# Reshaping a nanobody against YopX

The target is a YopX protein from Flavobacteriia, possibly a single domain of it.

Target sequence: MMIDQKNKYRLRLNSRIIGYAEETEDGLLFKGREPLWWMRGKPNYSQIDKFVGIQDKFHRDIYENDLVNYRLNAASQMRKGIILLDEKEKSFGILDLESKHFTHLFLGEICLFNSEKMEIYSHLFNHPELENKFNKL

Starting nanobody sequence: QVQLVESGGGLVQAGDSLRLSCAASGRTSLILAMGWFRQAPGKERERVASILWGDGSTDYADSVKGRFTISRDNAKRTLYLQMNTLKPEDTAVYYCAAQYLGLLDYWGQGTQVTVSS

A model of the two together, with the target as the first chain:
Amino acid sequence: MMIDQKNKYRLRLNSRIIGYAEETEDGLLFKGREPLWWMRGKPNYSQIDKFVGIQDKFHRDIYENDLVNYRLNAASQMRKGIILLDEKEKSFGILDLESKHFTHLFLGEICLFNSEKMEIYSHLFNHPELENKFNKL
Amino acid sequence: QVQLVESGGGLVQAGDSLRLSCAASGRTSLILAMGWFRQAPGKERERVASILWGDGSTDYADSVKGRFTISRDNAKRTLYLQMNTLKPEDTAVYYCAAQYLGLLDYWGQGTQVTVSS
Repeated sequence: MMIDQKNKYRLRLNSRIIGYAEETEDGLLFKGREPLWWMRGKPNYSQIDKFVGIQDKFHRDIYENDLVNYRLNAASQMRKGIILLDEKEKSFGILDLESKHFTHLFLGEICLFNSEKMEIYSHLFNHPELENKFNKL
Repeated sequence: QVQLVESGGGLVQAGDSLRLSCAASGRTSLILAMGWFRQAPGKERERVASILWGDGSTDYADSVKGRFTISRDNAKRTLYLQMNTLKPEDTAVYYCAAQYLGLLDYWGQGTQVTVSS
């Protein structure tokens, strides 16, 4: 049996990823590319991206603000989208960059996408023009 | 939400030892780091020691290195500060703090430590 639905977070300062944190019974387990603020006495991150509960085809965790290549089914053409939170529904989905259609990743606890249909190719925070255009879903 | 309650402060003589405790309650699963801060009268609050939750890394202000030890008891959800070889300049209100996910800090009410010469 796989343990896979843990709350995980990507911590960053704008476009710079500081590290990742995983919620455990005893607190957050941080694994960092950079030291946390406690060495300097103040926070060294200002944004948090939440793990959306699924991995891409290369077994990389998909986070809020990831840019993905995706398809709706095996016969469909690959498309590009942004992983975003629908604030109204409190549910993650994909905002298609071309059609602007938003497709939710889950129906309740049922994932509507398998990992073979998705591949992370970049992050929204590495694309300022897109970020300004789409960060207010 | 996290609540922090300090205890263990008091009046001691220079050279004495004292151990501070900070009991954490609430949703402690989102704590990234904890630490001890202090504020002497008329001075800015300063960091004394901190501990990173995940890998247990610690950091100390230069003024307390070698004398103070920060530690944690997972079972009791309690943070400690062992203060050895206390000096009058260690006199301050000591605060327990937790860095929480979401850029929120939680603070205790403080406990007074007074070191007389």

The site on the target combines strands bearing Tyr9, Leu11, Glu23, Leu28 and Phe30 with loops bearing Asp26, Trp37, Trp38, Lys42 and Tyr45. All structures and binding outcomes here come from computation rather than experiment.

Numbering runs sequentially along each chain. Every swap is made in the binder, starting from the best design so far, called the parent sequence.

## Round 1: p.Leu32Tyr and p.Leu103Val

How do these CDR1 and CDR3 swaps look for binding?

Result: Poor; predicted binding deteriorates. In the parent sequence, Leu32 rests against target Leu11, Leu28, Leu36 and Tyr45, while Leu103 meets target Tyr45 and Ser46. The variant cannot be placed reliably, so its contacts offer no explanation. Neither swap is kept.

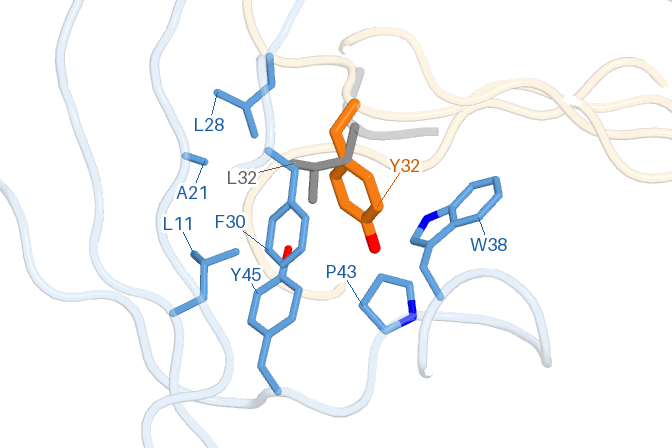
Close-up of p.Leu32Tyr near target Leu11, Leu28 and Tyr45, with the old side chain gray, the new one orange and target residues blue. These views use one predicted model apiece and draw its polar contacts as dashes; a bond that most other predictions lack is treated as absent in the text.

## Round 2: p.Leu32Phe and p.Leu103Asn

How would you characterise the binding outcome of this pair at the same positions?

Result: Improved predicted binding. Phe32 keeps the contacts with target Leu11, Leu28 and Tyr45 and trades Leu36 for Ala21. Asn103 hydrogen-bonds with target Tyr45, as does the backbone of binder Gly102. A nonpolar ring plausibly suits the hydrophobic patch, and an amide the exposed loop backbone, but their contributions cannot be separated. Both carry forward.

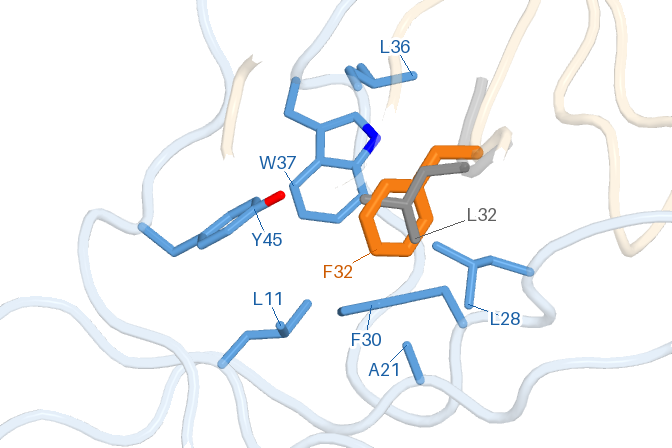
Close-up of p.Leu32Phe with target Leu11, Ala21, Leu28 and Tyr45.

## Round 3: p.Gly54Ser

Does this CDR2 swap give better affinity than the parent sequence has?

Result: No, predicted affinity is about equal. Gly54 only grazes target Leu28 and Leu29, whereas serine hydrogen-bonds to the Leu28 backbone. The extra bond brings no evident benefit, and glycine stays.

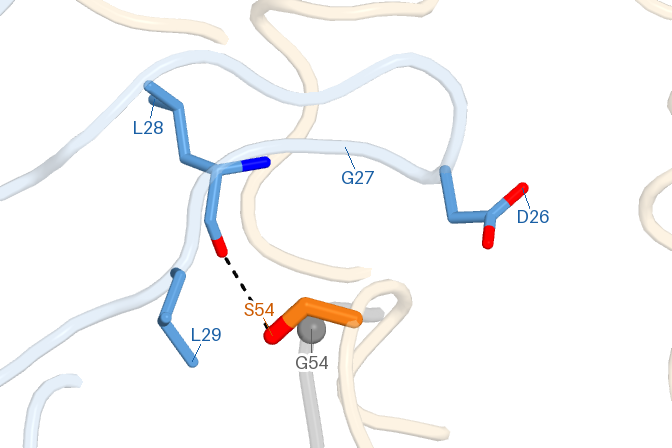
Close-up of p.Gly54Ser with target Leu28 and Leu29.

## Round 4: p.Arg27Ile and p.Gly54Phe

Is the effect of these CDR1 and CDR2 swaps on affinity positive, negative, or null?

Result: Strongly negative, by prediction. Isoleucine cannot replace the salt bridge from Arg27 to target Glu23. Phe54 reaches target Thr24 and Leu29, but binder Trp53 loses its hydrogen bond to the target Asp26 backbone. The new packing may be too little to offset these polar losses. The parent sequence stands.

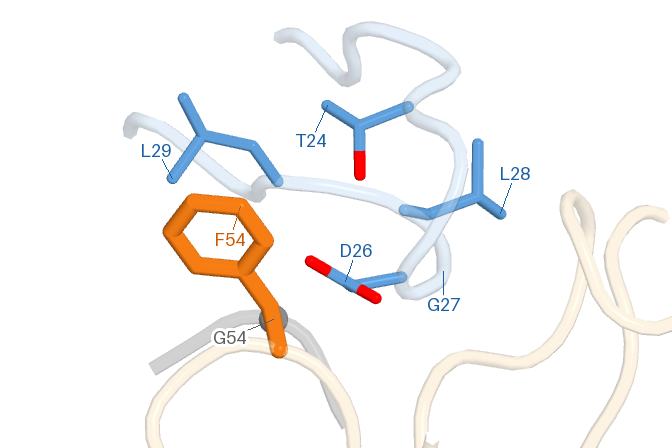
Close-up of p.Gly54Phe with target Thr24, Asp26 and Leu29.

## Round 5: p.Ser29Thr, p.Phe32Trp and p.Gly54Ser

How do these three enlargements in CDR1 and CDR2 look for binding?

Result: Poor; modelled binding weakens. Thr29 adds contacts with target Thr24 and Glu25, and Ser54 meets target Leu29. Trp32 adds target Phe30 and Leu36, plus a hydrogen bond to Tyr45. These gains do not explain the decline, and the set is dropped.

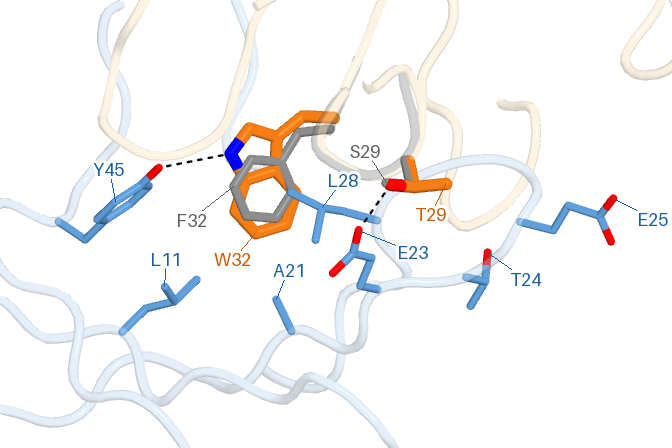
Close-up of p.Phe32Trp and p.Ser29Thr with target Glu23, Leu28 and Tyr45.

## Round 6: p.Ser29Thr, p.Ala33Val and p.Trp53Thr

What is the binding outcome of this CDR1 and CDR2 combination?

Result: Improved computed binding. Thr29 preserves serine's hydrogen bond to target Glu23 and also touches Glu25. Val33 spans target Trp37 and Trp38, where alanine reaches only Trp38. Thr53 gives up tryptophan's bond to the target Asp26 backbone, but binder framework Arg72 makes one instead. Modest added bulk in CDR1 may tighten the fit, though no swap is isolated. All three carry forward.

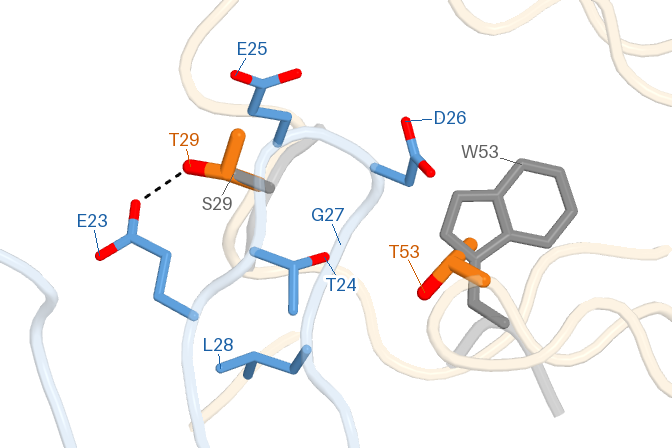
Close-up of p.Ser29Thr and p.Trp53Thr with target Glu23, Glu25 and Asp26.

## Round 7: p.Phe32Asn and p.Asn103Val

Does this CDR1 and CDR3 pair surpass the parent sequence in affinity?

Result: No, predicted affinity is far poorer, and no dependable pose emerges. Asn32 removes the ring lying against target Ala21, Leu28 and Phe30. Val103 lacks the amide that bonds to the backbone of target Pro43 and Tyr45. Either mismatch could matter, and both swaps are discarded.

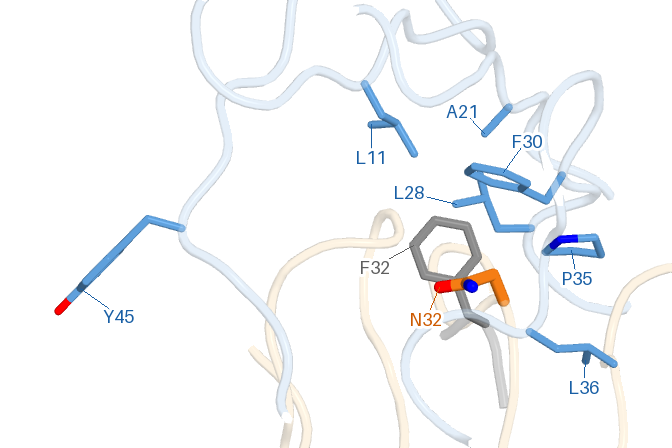
Close-up of p.Phe32Asn with target Ala21, Leu28 and Phe30.

## Round 8: p.Gln99Thr

Is this CDR3 swap positive, negative, or null for affinity?

Result: Positive, as modelled. Gln99 simply leans on target Trp38, while threonine hydrogen-bonds to it and contacts target Trp37 and Lys42. Binder Arg47 and Ser50 also settle against that Trp38, although Asn103 loses one bond to target Tyr45. The shorter side chain probably lets the tryptophan loop nestle closer. Thr99 joins the parent sequence.

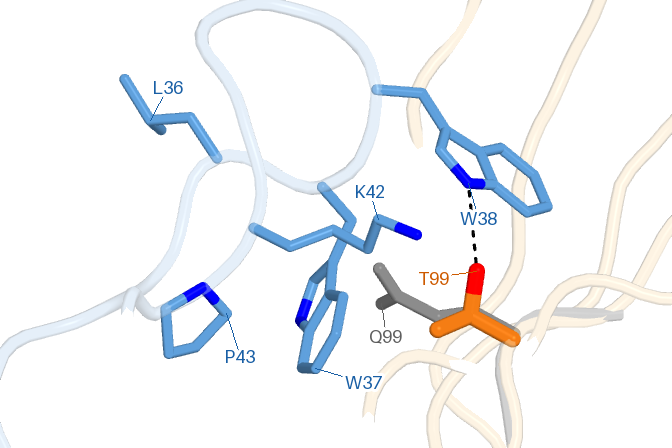
Close-up of p.Gln99Thr with target Trp37, Trp38 and Lys42.

## Round 9: p.Gly54Ser

How does this CDR2 swap look for binding in the current parent sequence?

Result: Very poor; predicted binding falls sharply. Ser54 presses on target Leu29 and binder Thr53 bonds to the target Leu28 backbone, but binder Leu30 loses its contact with Leu28. The same swap is neutral in round 3, so its cost appears to depend on the surrounding sequence. Glycine stays.

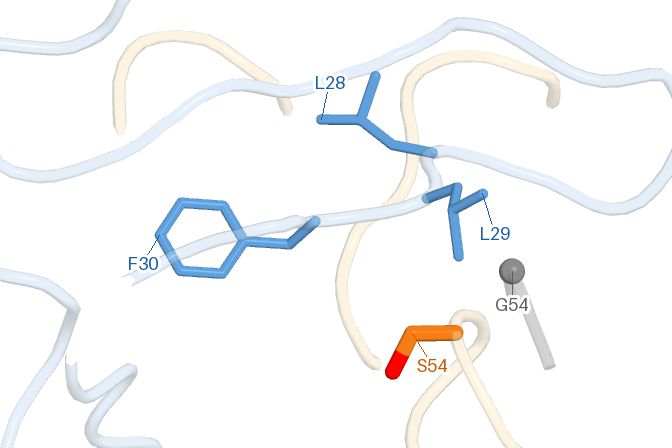
Close-up of p.Gly54Ser with target Leu28, Leu29 and Phe30.

## Round 10: p.Leu52Ile, p.Tyr100Trp and p.Gly102Phe

How would you characterise binding after these CDR2 and CDR3 swaps?

Result: Severely impaired, by prediction. Ile52 loses leucine's contact with target Trp37, and position 100 still only brushes target Tyr45. Phe102 reaches target Ile48, but the backbones of binder residues 102 and 103 no longer bond to Tyr45. The Asn103 side chain regains a bond there, apparently without compensating. None is kept.

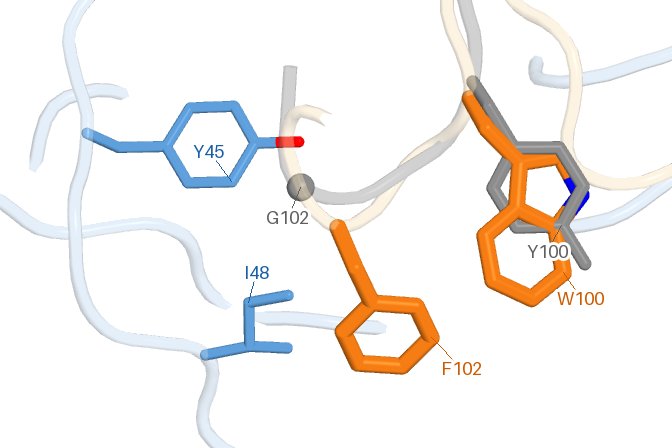
Close-up of p.Gly102Phe and p.Tyr100Trp with target Tyr45 and Ile48.

## Round 11: p.Phe32Arg and p.Asp59Tyr

Do these CDR1 and CDR2 swaps give better affinity than the parent sequence has?

Result: No, expected affinity is much poorer, and the binder's placement is uncertain. Phe32 lies among target Ala21, Leu28, Phe30 and Trp37, where a charge would probably be costly to bury. Replacing Asp59, which touches target Met39, may also contribute. Both swaps are dropped.

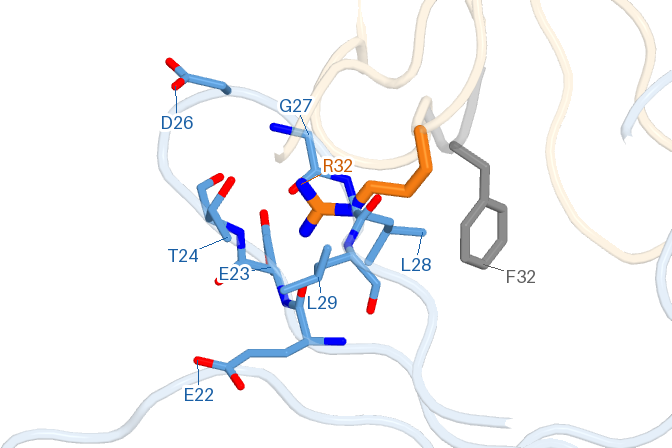
Close-up of p.Phe32Arg, laid onto the earlier design's pose, with target Glu23, Asp26 and Leu28.

## Round 12: p.Leu52Ile, p.Leu101Phe and p.Asn103Gly

Is the effect of this CDR2 and CDR3 trio on affinity positive, negative, or null?

Result: Strongly negative, as computed. In the parent sequence, Leu52 touches target Trp37, Leu101 fits against target Tyr9, Leu28 and Ile48, and the Asn103 amide bonds to the target Pro43 backbone. Without a trustworthy pose for the variant, the cause remains open. The parent sequence stands.

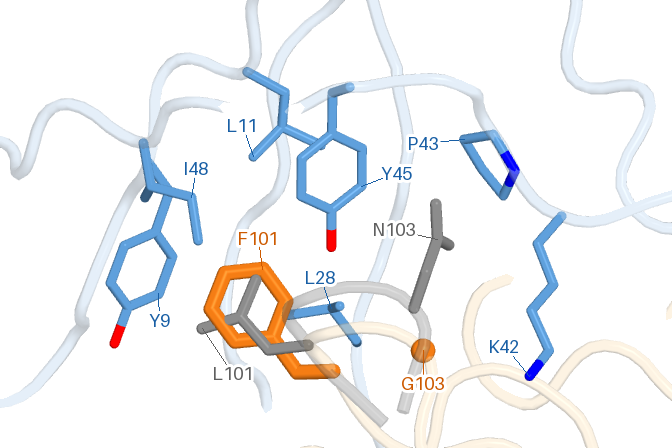
Close-up of p.Leu101Phe and p.Asn103Gly with target Tyr9, Pro43 and Ile48.

## Round 13: p.Phe32Leu, p.Thr53Trp and p.Asn103Leu

How does restoring one starting residue in each CDR look for binding?

Result: Very poor; modelled binding deteriorates greatly. Trp53 bonds to the target Asp26 backbone again, but Leu32 touches only target Leu28 and Tyr45, and Leu103 forfeits asparagine's hydrogen bonds. Binder Leu30 and Val33 also shed contacts, suggesting that CDR1 sits less snugly. None carries forward.

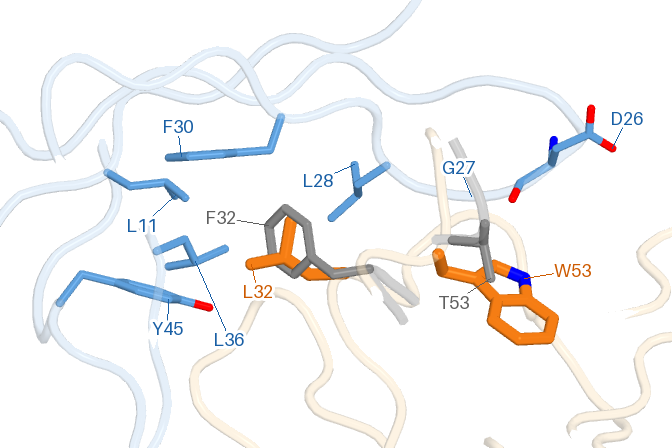
Close-up of p.Phe32Leu and p.Thr53Trp with target Asp26, Leu28 and Tyr45.

## Round 14: p.Phe32Met, p.Gly54Met and p.Thr99Tyr

What is the binding outcome of these swaps across the three CDRs?

Result: Greatly impaired predicted binding. Met32 loses target Ala21, while Met54 lies against target Leu29 and Phe30. Tyr99 lacks threonine's hydrogen bond to target Trp38, which also loses contact with binder Arg47. Bulk at 99 may undo the gain of round 8, though the other swaps could share responsibility. All are discarded.

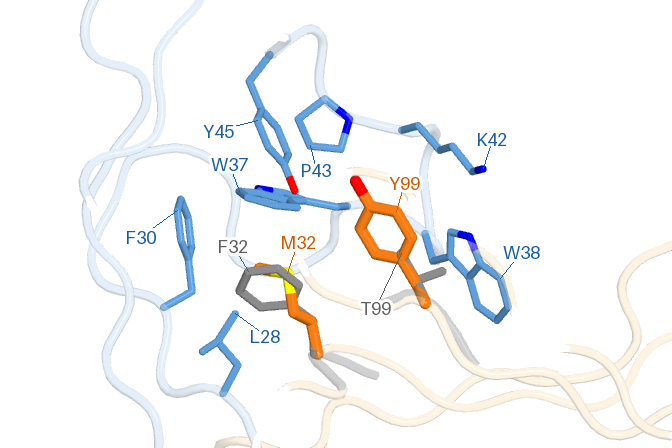
Close-up of p.Phe32Met and p.Thr99Tyr with target Phe30, Trp37 and Trp38.

## Round 15: p.Phe32Leu and p.Asn103Leu

Do these two leucines, with Thr53 retained, improve on the parent sequence's affinity?

Result: No, computed affinity is far poorer. Leu32 meets target Leu28 and Trp38 but abandons Ala21, Phe30 and Trp37. Leu103 touches target Pro43 and Tyr45 without hydrogen bonding. New backbone bonds from binder Gly54 and Leu101 seem insufficient to compensate. Phe32 and Asn103 stay, their joint value agreeing with round 2.

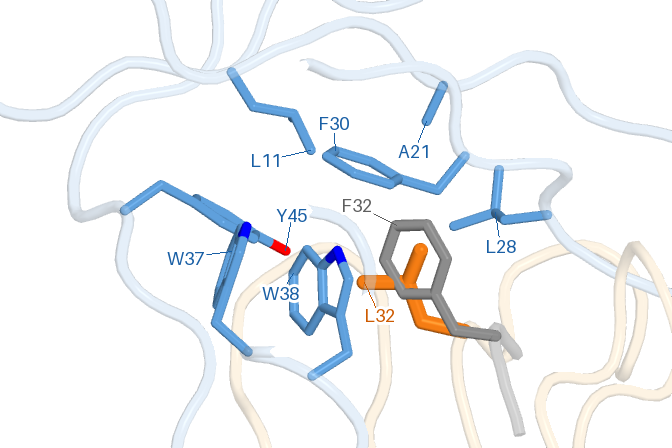
Close-up of p.Phe32Leu with target Leu28, Phe30, Trp37 and Trp38.

## Round 16: p.Asp59Tyr and p.Leu101Arg

Is this CDR2 and CDR3 pair positive, negative, or null for affinity?

Result: Strongly negative in prediction, with no reliable bound arrangement. Arginine probably suits the nonpolar surface of target Tyr9, Leu28 and Ile48 less well than leucine. However, p.Asp59Tyr, beside target Met39, also features in round 11 and could be harmful itself. Neither is kept.

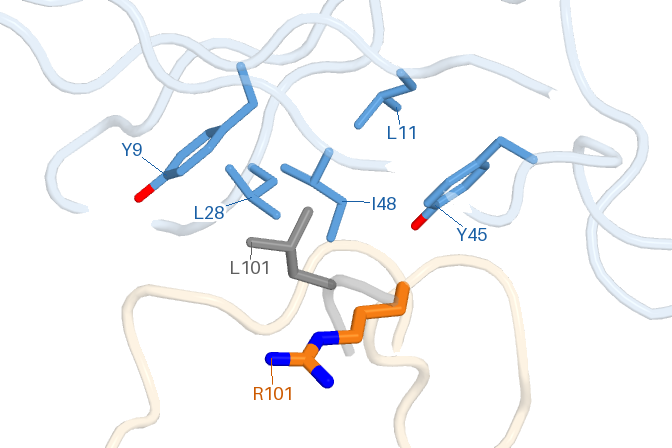
Close-up of p.Leu101Arg, laid onto the earlier design's pose, with target Tyr9, Leu28 and Ile48.

## Round 17: p.Thr29His, p.Thr53Lys and p.Asn103Trp

How do these larger side chains, one per CDR, look for binding?

Result: Very poor; expected binding drops steeply, and the pose is unresolved. Thr53 hardly meets the target, but the Thr29 hydroxyl bonds to target Glu23 and the Asn103 amide to the target Pro43 backbone. Bulky rings might disrupt both bonds. The parent sequence stands.

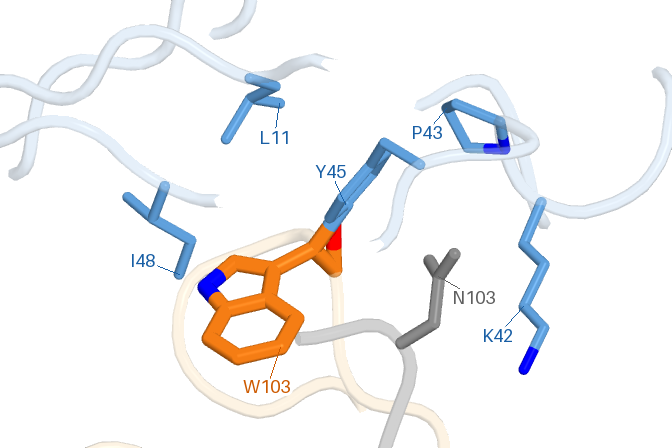
Close-up of p.Asn103Trp with target Lys42, Pro43 and Tyr45.

## What this target wants from a binder

The best design comes from round 8 and is predicted to bind far better than the start. It carries p.Ser29Thr, p.Leu32Phe, p.Ala33Val, p.Trp53Thr, p.Gln99Thr and p.Leu103Asn.

Final sequence: QVQLVESGGGLVQAGDSLRLSCAASGRTTLIFVMGWFRQAPGKERERVASILTGDGSTDYADSVKGRFTISRDNAKRTLYLQMNTLKPEDTAVYYCAATYLGNLDYWGQGTQVTVSS

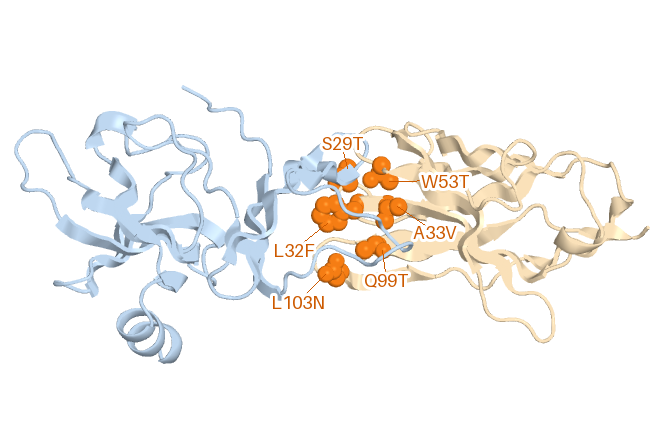
The final complex, with the target pale blue, the binder pale orange and side chains that differ from the start as orange spheres.

The predictions favor a nonpolar core around target Leu28, formed by binder Leu30, Phe32 and Leu101. Beside it, target Trp37 and Trp38 are met by compact Val33 and Thr99, supported by binder Phe37, Arg47 and Leu52. Only the small, hydrogen-bonding Thr99 shows its benefit in a single swap.

At the edges, the favored design uses polar partners. Binder Arg27 and Thr29 engage target Glu23, while the backbones of binder Thr29 and Ile31 pair with that of target Leu28. Binder Gly102 and Asn103 hydrogen-bond to the target loop from Lys42 to Tyr45.

The predictions discourage replacing the Phe32 and Asn103 pair, putting charge at 32 or 101, removing Arg27, or enlarging Gly54 or Gly102, although most of this evidence comes from combined swaps. Added contacts alone do not assure better predicted binding, especially when they displace existing hydrogen bonds.